Student: The target is methionyl-tRNA formyltransferase from Alphaproteobacteria: MKLVLMGTPAFVVPMFDAIYNVGHEILAVFTRGPKPVGRKQVLTKSPVHVWAESKNIPVFNRASEYNFSPDMVVVVSYGVILRDNVLSSAPCINIHPSDLPKYRGASPIKTAIYNGDAHSAVCLMQITAEMDAGDVYMRRAFDIGDDDTNDDIENRVSKIGTEMLTEYLANPAAYPPVAQTGTPTFTRKWTGADEIIDWSRGARAVHNQIRALGAGRTKINGTDVKILRTRIAQNGELEILQIQPAGKKPMDWKSFTNGLRGAEIKIGE

The starting minibinder is: DEIDEYEKKFKKLLKKIKKKKGKFDKKDKKEFGKEIIELFDQMDEHQLYEVINRAKKSGDNLLEQLDVVFDLYEEYGYED

The two are predicted to dock like this:
């Protein structure tokens, strides 16, 4: 098939690479433009951009540059609102990692983990002008473990989505559309303020916040810190495993507490 | 009713852009880009899609201005 691919983050790359290796003709790749990354704020091409260049595939950073007539447009975590010029040019499909109609929007993985869901799905579905409301062609359920992080689930979705896209693109006619049913729910826009820990929410909610967002921000003995990894102990209490004090490298909890030399540990202070 | 207020603000923005009639310099792009970001940041994603779709369906001759908004938002607005 002649395809246009649209996507940005690293977990999308294995899916697009599989499409390429099967022998589909990739006319273009659309991805977000270079953005500041890391502590040094270096302008960095997206993982999909780097991948597409490695295959000598034309890369476009603005959806307004779209001028193609493919057999299909494949979208995974692109994050740009598609306009009628794209939507009318070809069938458009999306890999959406939620059990639709749950978590329509840009951040279904984070939202499912933050809310403490134990189950989710990957949907291969039609893109229309209505956000994530199109018919579903394929659905694959998966479990979210108590300690799965956003990165863990992204990697799992990458593997499941690779299988789904490979199967679908080989024979789309084998997968008739199924309309979504039930009451939709939506993701929200996540900001840095969402990383601030409210300790009154309890151990499970704080654990889910940290594993969904990758960090929780708080004070410990007056020092600004990021809590990077936690678990729920057998007694139900939050156990801190990895921390990053302001201006320092990540360290295990034991190393941090040893540096306190027996002082009382005041979390959230 | 929150969506109604956002829709009103968005249509006002589209009409401001329409009044420029192609006299859209670099300073105008930055100013409208800032206004677009400020409005879009107030909305969650499903509210934004609803406001956009209402603007499309309104029967107003604003589709060209919607494209301008999307171009400016692509230039100034998307962050991950």
């Amino acid at each position: 098939m002649k395809l246009v691919l649209m996507g940005t983050p690293a977990f999308v790359v294995p899916m697009f690479d599989a499409i390429y290796n099967v022998g589909h003709e990739i006319l273009a790749v659309f991805t977000r433009g270079p953005k500041p990354v890391g502590r040094k704020q270096v302008l960095t091409k997206s993982p999909v951009h780097v991948w597409a260049e490695s295959k000598n595939i034309p890369v476009f950073n603005r959806a307004s540059e779209y001028n193609f007539s493919p057999d299909m447009v494949v979208v995974v975590s692109y994050g740009v609102i598609l306009r009628d010029n794209v939507l009318s040019s070809a069938p458009c499909i999306n890999i959406h990692p939620s059990d639709l109609p749950k978590y329509r929007g840009a951040s279904p993985i984070k939202t499912a983990i933050y809310n403490g869901d134990a189950h989710s799905a990957v949907c291969l579905m039609q893109i229309t002008a209505e956000m994530d409301a199109g018919d579903v062609y394929m659905r694959r359920a998966f479990d979210i473990g108590d300690d799965d992080t956003n990165d863990d689930i992204e990697n799992r979705v990458s593997k499941i989505g690779t299988e789904m896209l490979t199967e679908y693109l080989a024979n789309p006619a084998a997968y008739p559309p199924v309309a979504q049913t039930g009451t939709p729910t939506f993701t929200r826009k996540w900001t840095g303020a969402d990383e601030i820990i409210d300790w009154s929410r309890g151990a499970r909610a704080v654990h889910n916040q940290i594993r969904a967002l990758g960090a929780g921000r708080t004070k410990i003995n007056g020092t600004d810190v990021k809590i990077l990894r936690t678990r729920i102990a057998q007694n139900g209490e939050l156990e801190i495993l990895q921390i990053q004090p302001a201006g320092k490298k990540p360290m295990d909890w034991k190393s941090f507490t040893n540096g306190l030399r027996g002082a009382e540990i005041k979390i959230g202070e | 009713d929150e969506i109604d207020e956002y829709e009103k603000k968005f249509k006002k923005l589209l009409k401001k852009i329409k009044k420029k009639k192609g006299k859209f310099d670099k300073k105008d792009k930055k100013e409208f880009g800032k206004e677009i970001i400020e409005l879009f940041d107030q909305m969650d994603e499903h509210q934004l899609y609803e406001v956009i779709n209402r603007a499309k369906k309104s029967g107003d001759n604003l589709l060209e201005q919607l494209d301008v908004v999307f171009d400016l938002y692509e230039e100034y607005g998307y962050e991950d």

Tutor: All structures and outcomes here are computed predictions, so real binding may differ.

Student: What happens with the binder edits E74->W and E79->L?

Tutor: They are predicted to destabilize the complex severely, leaving no reliable pose. E74, on the binder's fourth helix, forms a salt bridge with target R83 and a hydrogen bond to the backbone of target A63. Tryptophan cannot replace that acidic group, though the edit at E79, a peripheral loop residue, may contribute.

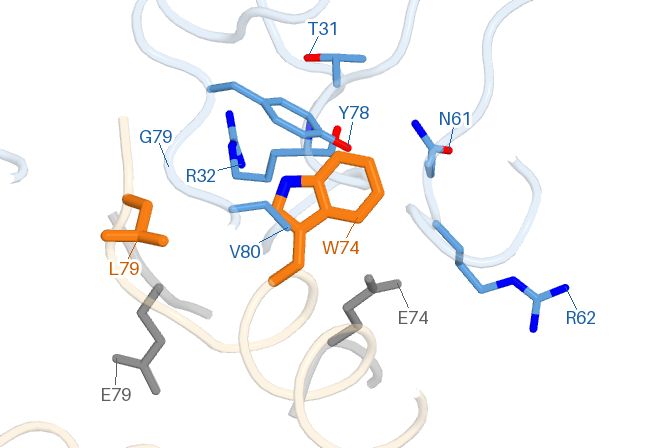
E74->W and E79->L near target R32, R62 and V80, with old side chains gray, new ones orange and target residues blue. In every panel, a dashed line is a polar contact in that particular model; the text follows the consensus of the predictions, so the two can differ.

Student: And E74->M with Y78->M?

Tutor: That pair underperforms in silico. M74 lies against target R62, A63 and V80 but cannot form the salt bridge, and binder D71 loses its own bridge to R83. In the binder's end loop, M78 stays beside target V80 but loses the tyrosine's hydrogen bond to the target's I81 backbone. The new packing apparently fails to repay the polar losses.

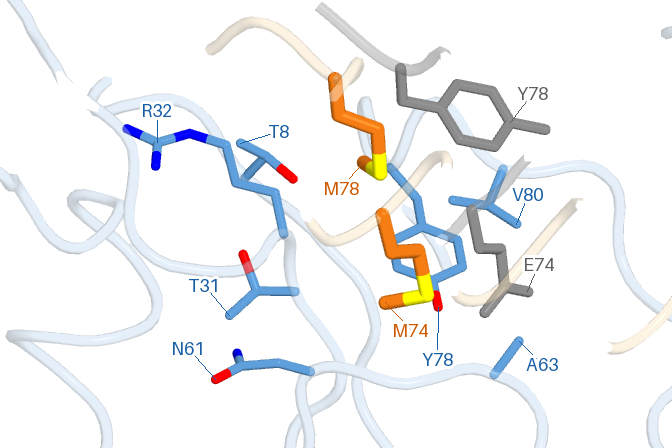
E74->M and Y78->M with target R32, A63 and V80.

Student: What about E74->V and Y78->D?

Tutor: The calculation strongly disfavors them, and the binder cannot be placed with confidence. Valine is short and uncharged, while aspartate puts a charge where a ring meets target V80. Either could be responsible.

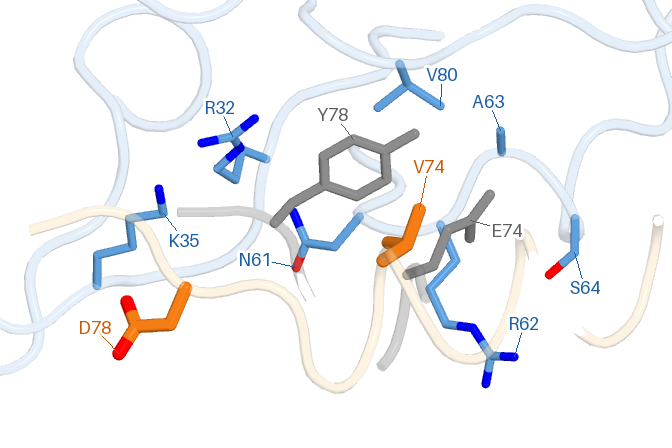
E74->V and Y78->D beside target R32, R62 and V80.

Student: Suppose the step is D67->Q with Y78->F.

Tutor: It is predicted to be very harmful, with no trustworthy pose. Glutamine gives up the fourth-helix salt bridge from D67 to target R83, and phenylalanine lacks the hydroxyl that reaches the target's I81 backbone. Their effects cannot be separated.

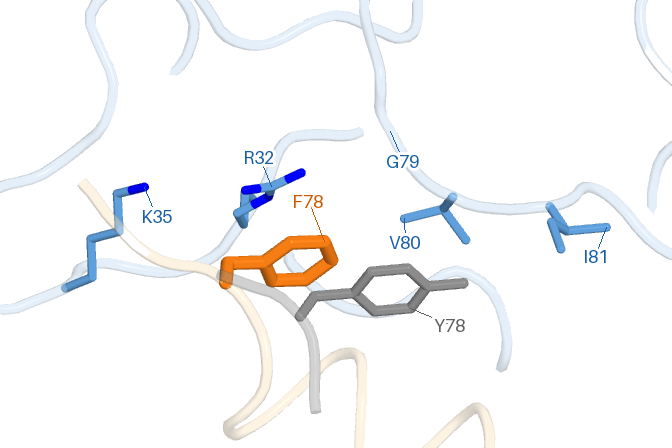
Y78->F among target R32, V80 and I81.

Student: How do I52->L and D67->A fare?

Tutor: They are predicted to diminish binding sharply, and the pose becomes uncertain. I52, on the third helix, only grazes target I81. Alanine removes the polar group facing target R83, although leucine might also disturb the binder's own packing.

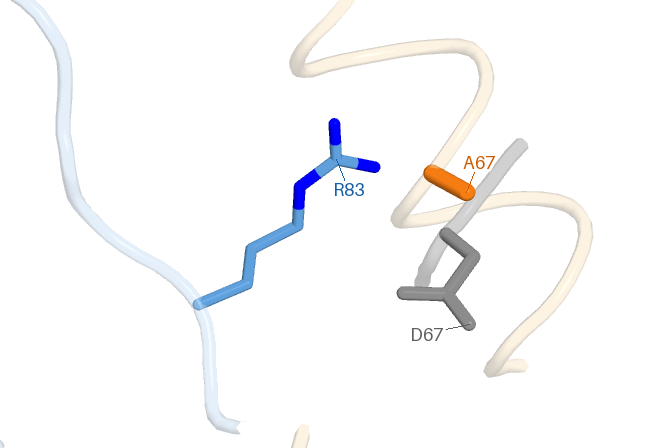
D67->A opposite target R83.

Student: What of E45->I with Y49->M?

Tutor: This step badly underperforms in silico and yields no dependable pose. Both residues sit on the third helix: E45 hydrogen-bonds to the backbone of target A106, and Y49 rests against target I81 and M131. Losing the hydrogen bond, the broad ring or both probably loosens this patch.

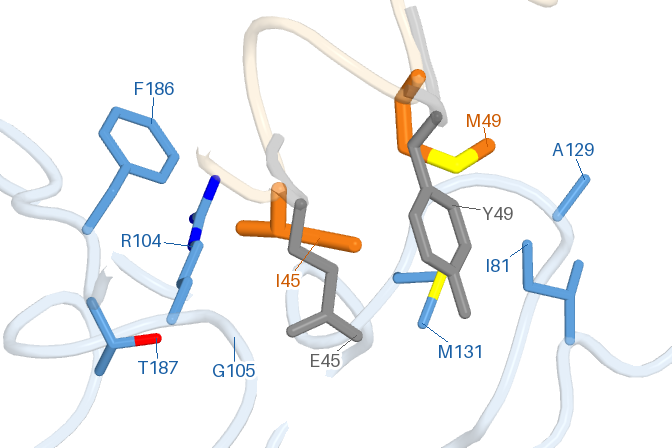
E45->I and Y49->M near target I81, G105 and M131.

Student: And Y76->F with D80->N?

Tutor: The calculation favors them, so this becomes the working design. Position 76, on the fourth helix, makes no lasting target contact either way, and the binder's terminal residue loses only a faint touch on target R32 and K35. The contacts do not explain the gain.

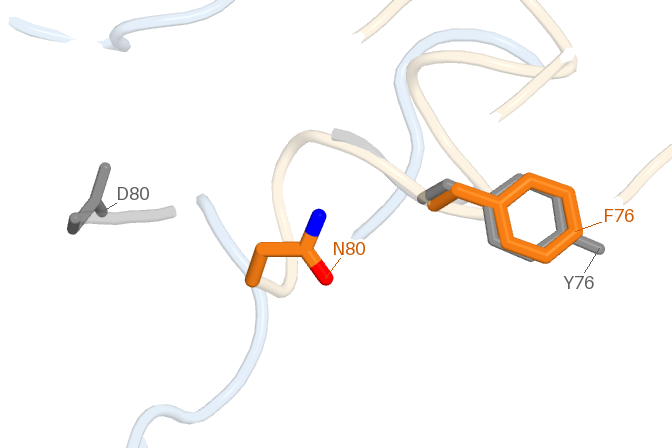
Y76->F and D80->N, with the old binder laid onto the new pose and no target residue close enough to draw.

Student: What do F70->L and E79->R do?

Tutor: They are predicted to be harmless but bring no clear gain, so they are not kept. On the fourth helix, the smaller leucine still leans on target R83 but loses the ring's contact with target I81. Position 79 stays marginal with either charge.

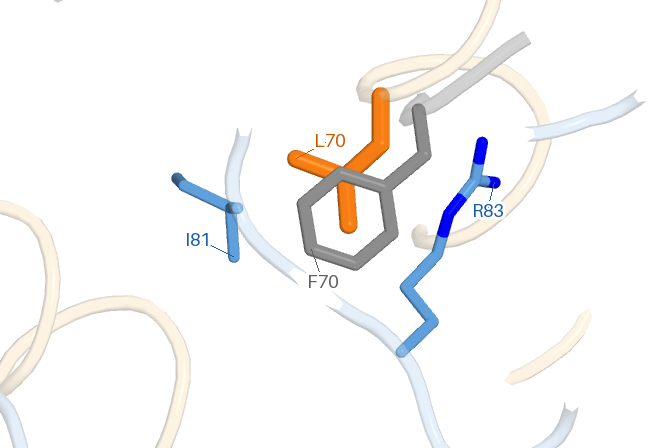
F70->L beside target I81 and R83.

Student: How about D71->N and E74->H?

Tutor: A large destabilization of the complex is predicted, with no credible pose. Both acids pair with target R83, and E74 also hydrogen-bonds to target A63 and S64 in the working design. Polarity without negative charge seems insufficient for this pair.

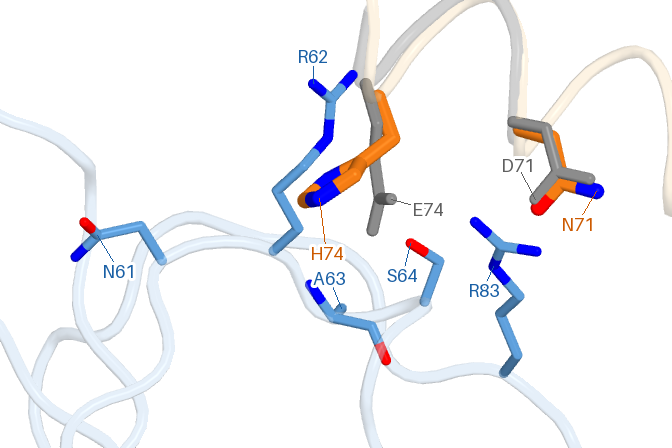
D71->N and E74->H near target A63, S64 and R83, with the variant laid onto the earlier design's pose.

Student: And M43->Q with E45->S?

Tutor: These are heavily disfavored by the calculation, which cannot settle on a placement. M43, in the loop before the third helix, only brushes target K189. Serine is probably too short to reproduce E45's contacts with target A106 and M131, but losing methionine may matter too.

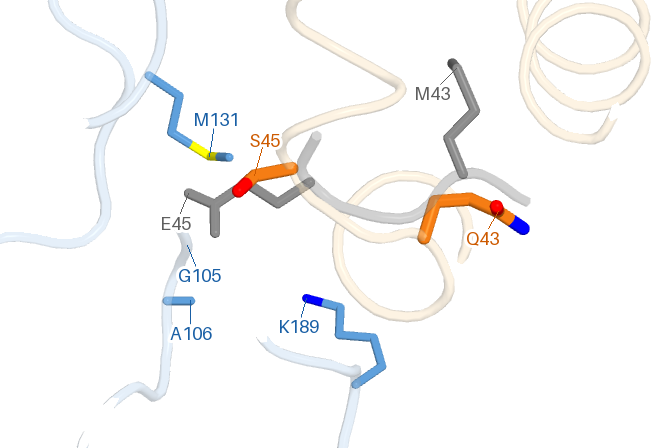
M43->Q and E45->S with target A106, M131 and K189.

Student: What if M43->E accompanies E74->N?

Tutor: Binding is predicted to diminish greatly, again without a reliable pose. Asparagine is shorter than E74 and cannot form its salt bridge to target R83. Any attraction between E43 and target K189 does not rescue the pair.

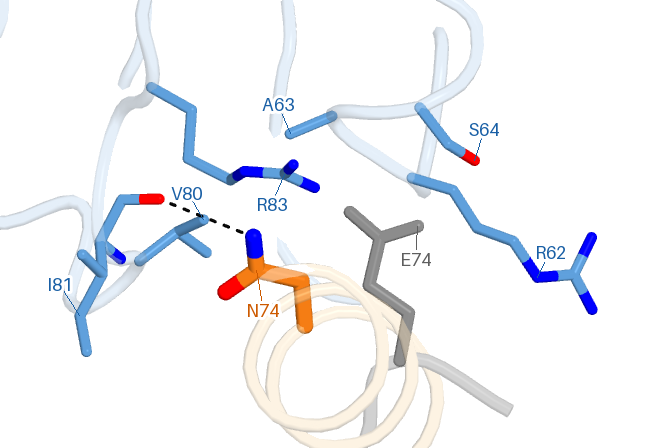
E74->N near target A63, S64 and R83.

Student: What comes of D44->Q and D67->N?

Tutor: They outperform the working design in silico and are carried forward. Loop residue 44, previously without steady contact, now skims target R188 and K189, while binder L48 loosens from target I81. D67 has only slight contact with target R83 by this stage, as does N67, so its charge appears dispensable here. These small shifts leave the gain unexplained.

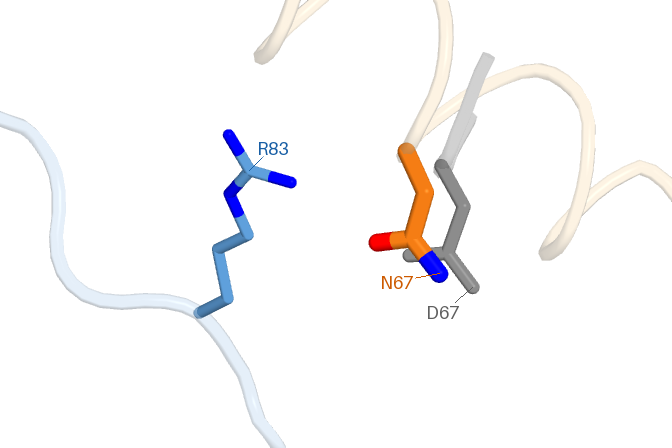
D67->N next to target R83.

Student: And D41->N with E75->L?

Tutor: The step is predicted to be neutral and is not adopted. Before and after, position 41 on the second helix just grazes target K189, and position 75 on the fourth grazes target R62. Such loosely engaged acids seem replaceable. Binder Y78 also loses its hydrogen bond to target I81 without evident net cost.

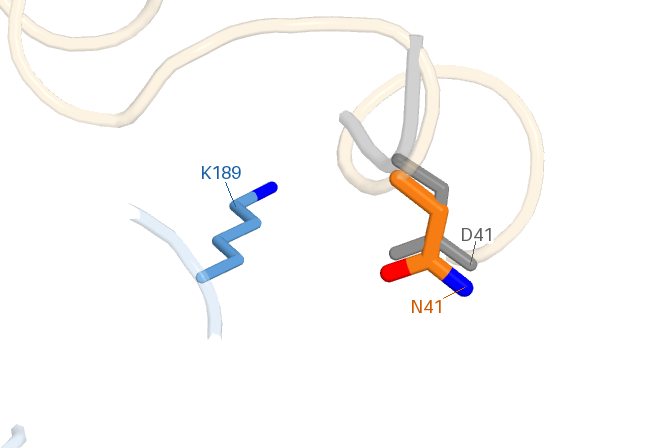
D41->N near target K189.

Student: How does L48->I do together with F70->L?

Tutor: The combination is predicted to boost binding and becomes the working design. I48, on the third helix, makes only light contact with target I81 and K189. L70 again keeps target R83 and releases I81, which binder Y73 now meets. Binder K56 reaches target D84, while binder Y78 loses its contacts with target V80 and I81. This suggests a reseated interface, for which neither edit alone can be credited.

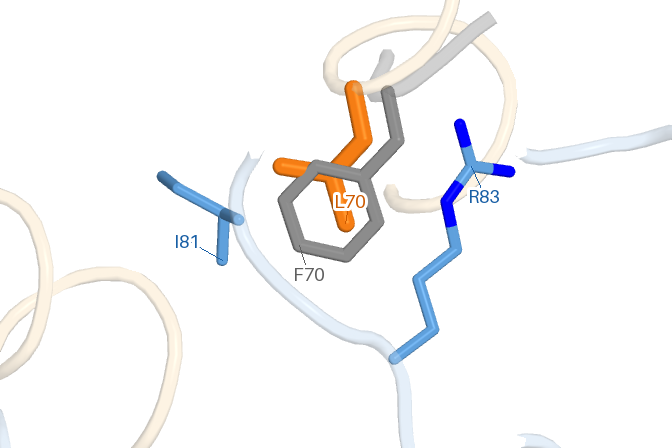
F70->L with target I81 and R83.

Student: What about F40->R and M43->Q?

Tutor: They are predicted to be markedly harmful. R40, on the second helix, retains a backbone hydrogen bond to target K189 but brings a positive charge close to that lysine. Q43 loses the backbone hydrogen bond that M43 now makes to K189, and binder K56 parts from target D84. Repulsion and the loss of two hydrophobic side chains are both plausible causes.

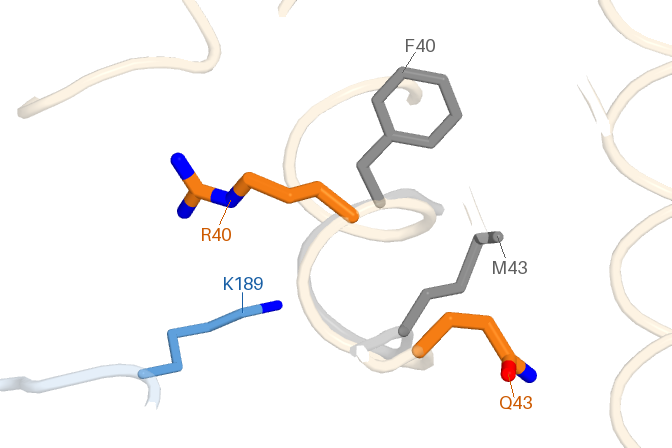
F40->R and M43->Q beside target K189.

Student: Which design is best overall?

Tutor: The one carrying D44->Q, L48->I, D67->N, F70->L, Y76->F and D80->N. It far outperforms the start in silico and has a confidently predicted interface: DEIDEYEKKFKKLLKKIKKKKGKFDKKDKKEFGKEIIELFDQMQEHQIYEVINRAKKSGDNLLEQLNVVLDLYEEFGYEN

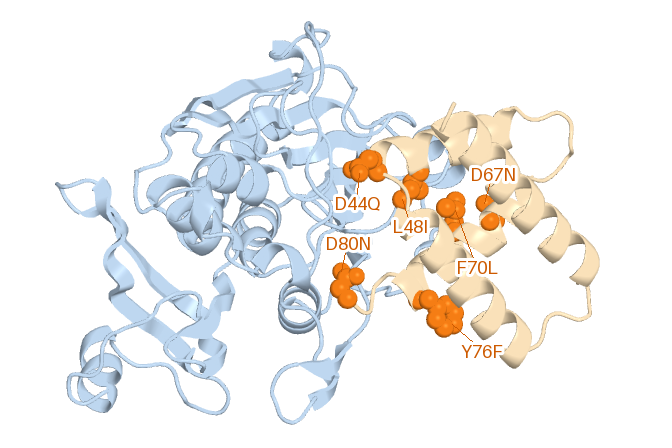
The whole final complex, target pale blue and binder pale orange, with side chains that differ from the start as orange spheres.

Student: So what does this target want from a binder?

Tutor: The predictions favor keeping acids at binder positions 71 and 74. In the final design D71 pairs with target R83, while E74 hydrogen-bonds to the target's A63 backbone and lies against R62 and V80. Leucine at 70 suffices to lean on R83, and neutral asparagine is accepted at 67.

On the third helix, they favor a long hydrogen-bond acceptor, E45, for the target's A106 backbone, and an aromatic Y49 against target I81 and M131. Binder H46 meets target F186, N53 bonds to the backbone of target A129, and K56 forms a salt bridge with target D84. Binder Y73 covers target I81, and Y78 rests on target R32 and K35. Of these, positions 46, 53, 56 and 73 are never edited, so their importance is inferred from contacts alone.

Binder F40 and M43 hold target K189 through their backbones, and the predictions favor leaving both hydrophobic. They argue against a positive charge at 40, and every step that replaces M43, E45, E74 or Y78 fares worse. Because all edits come in pairs, these preferences for single positions remain inferences.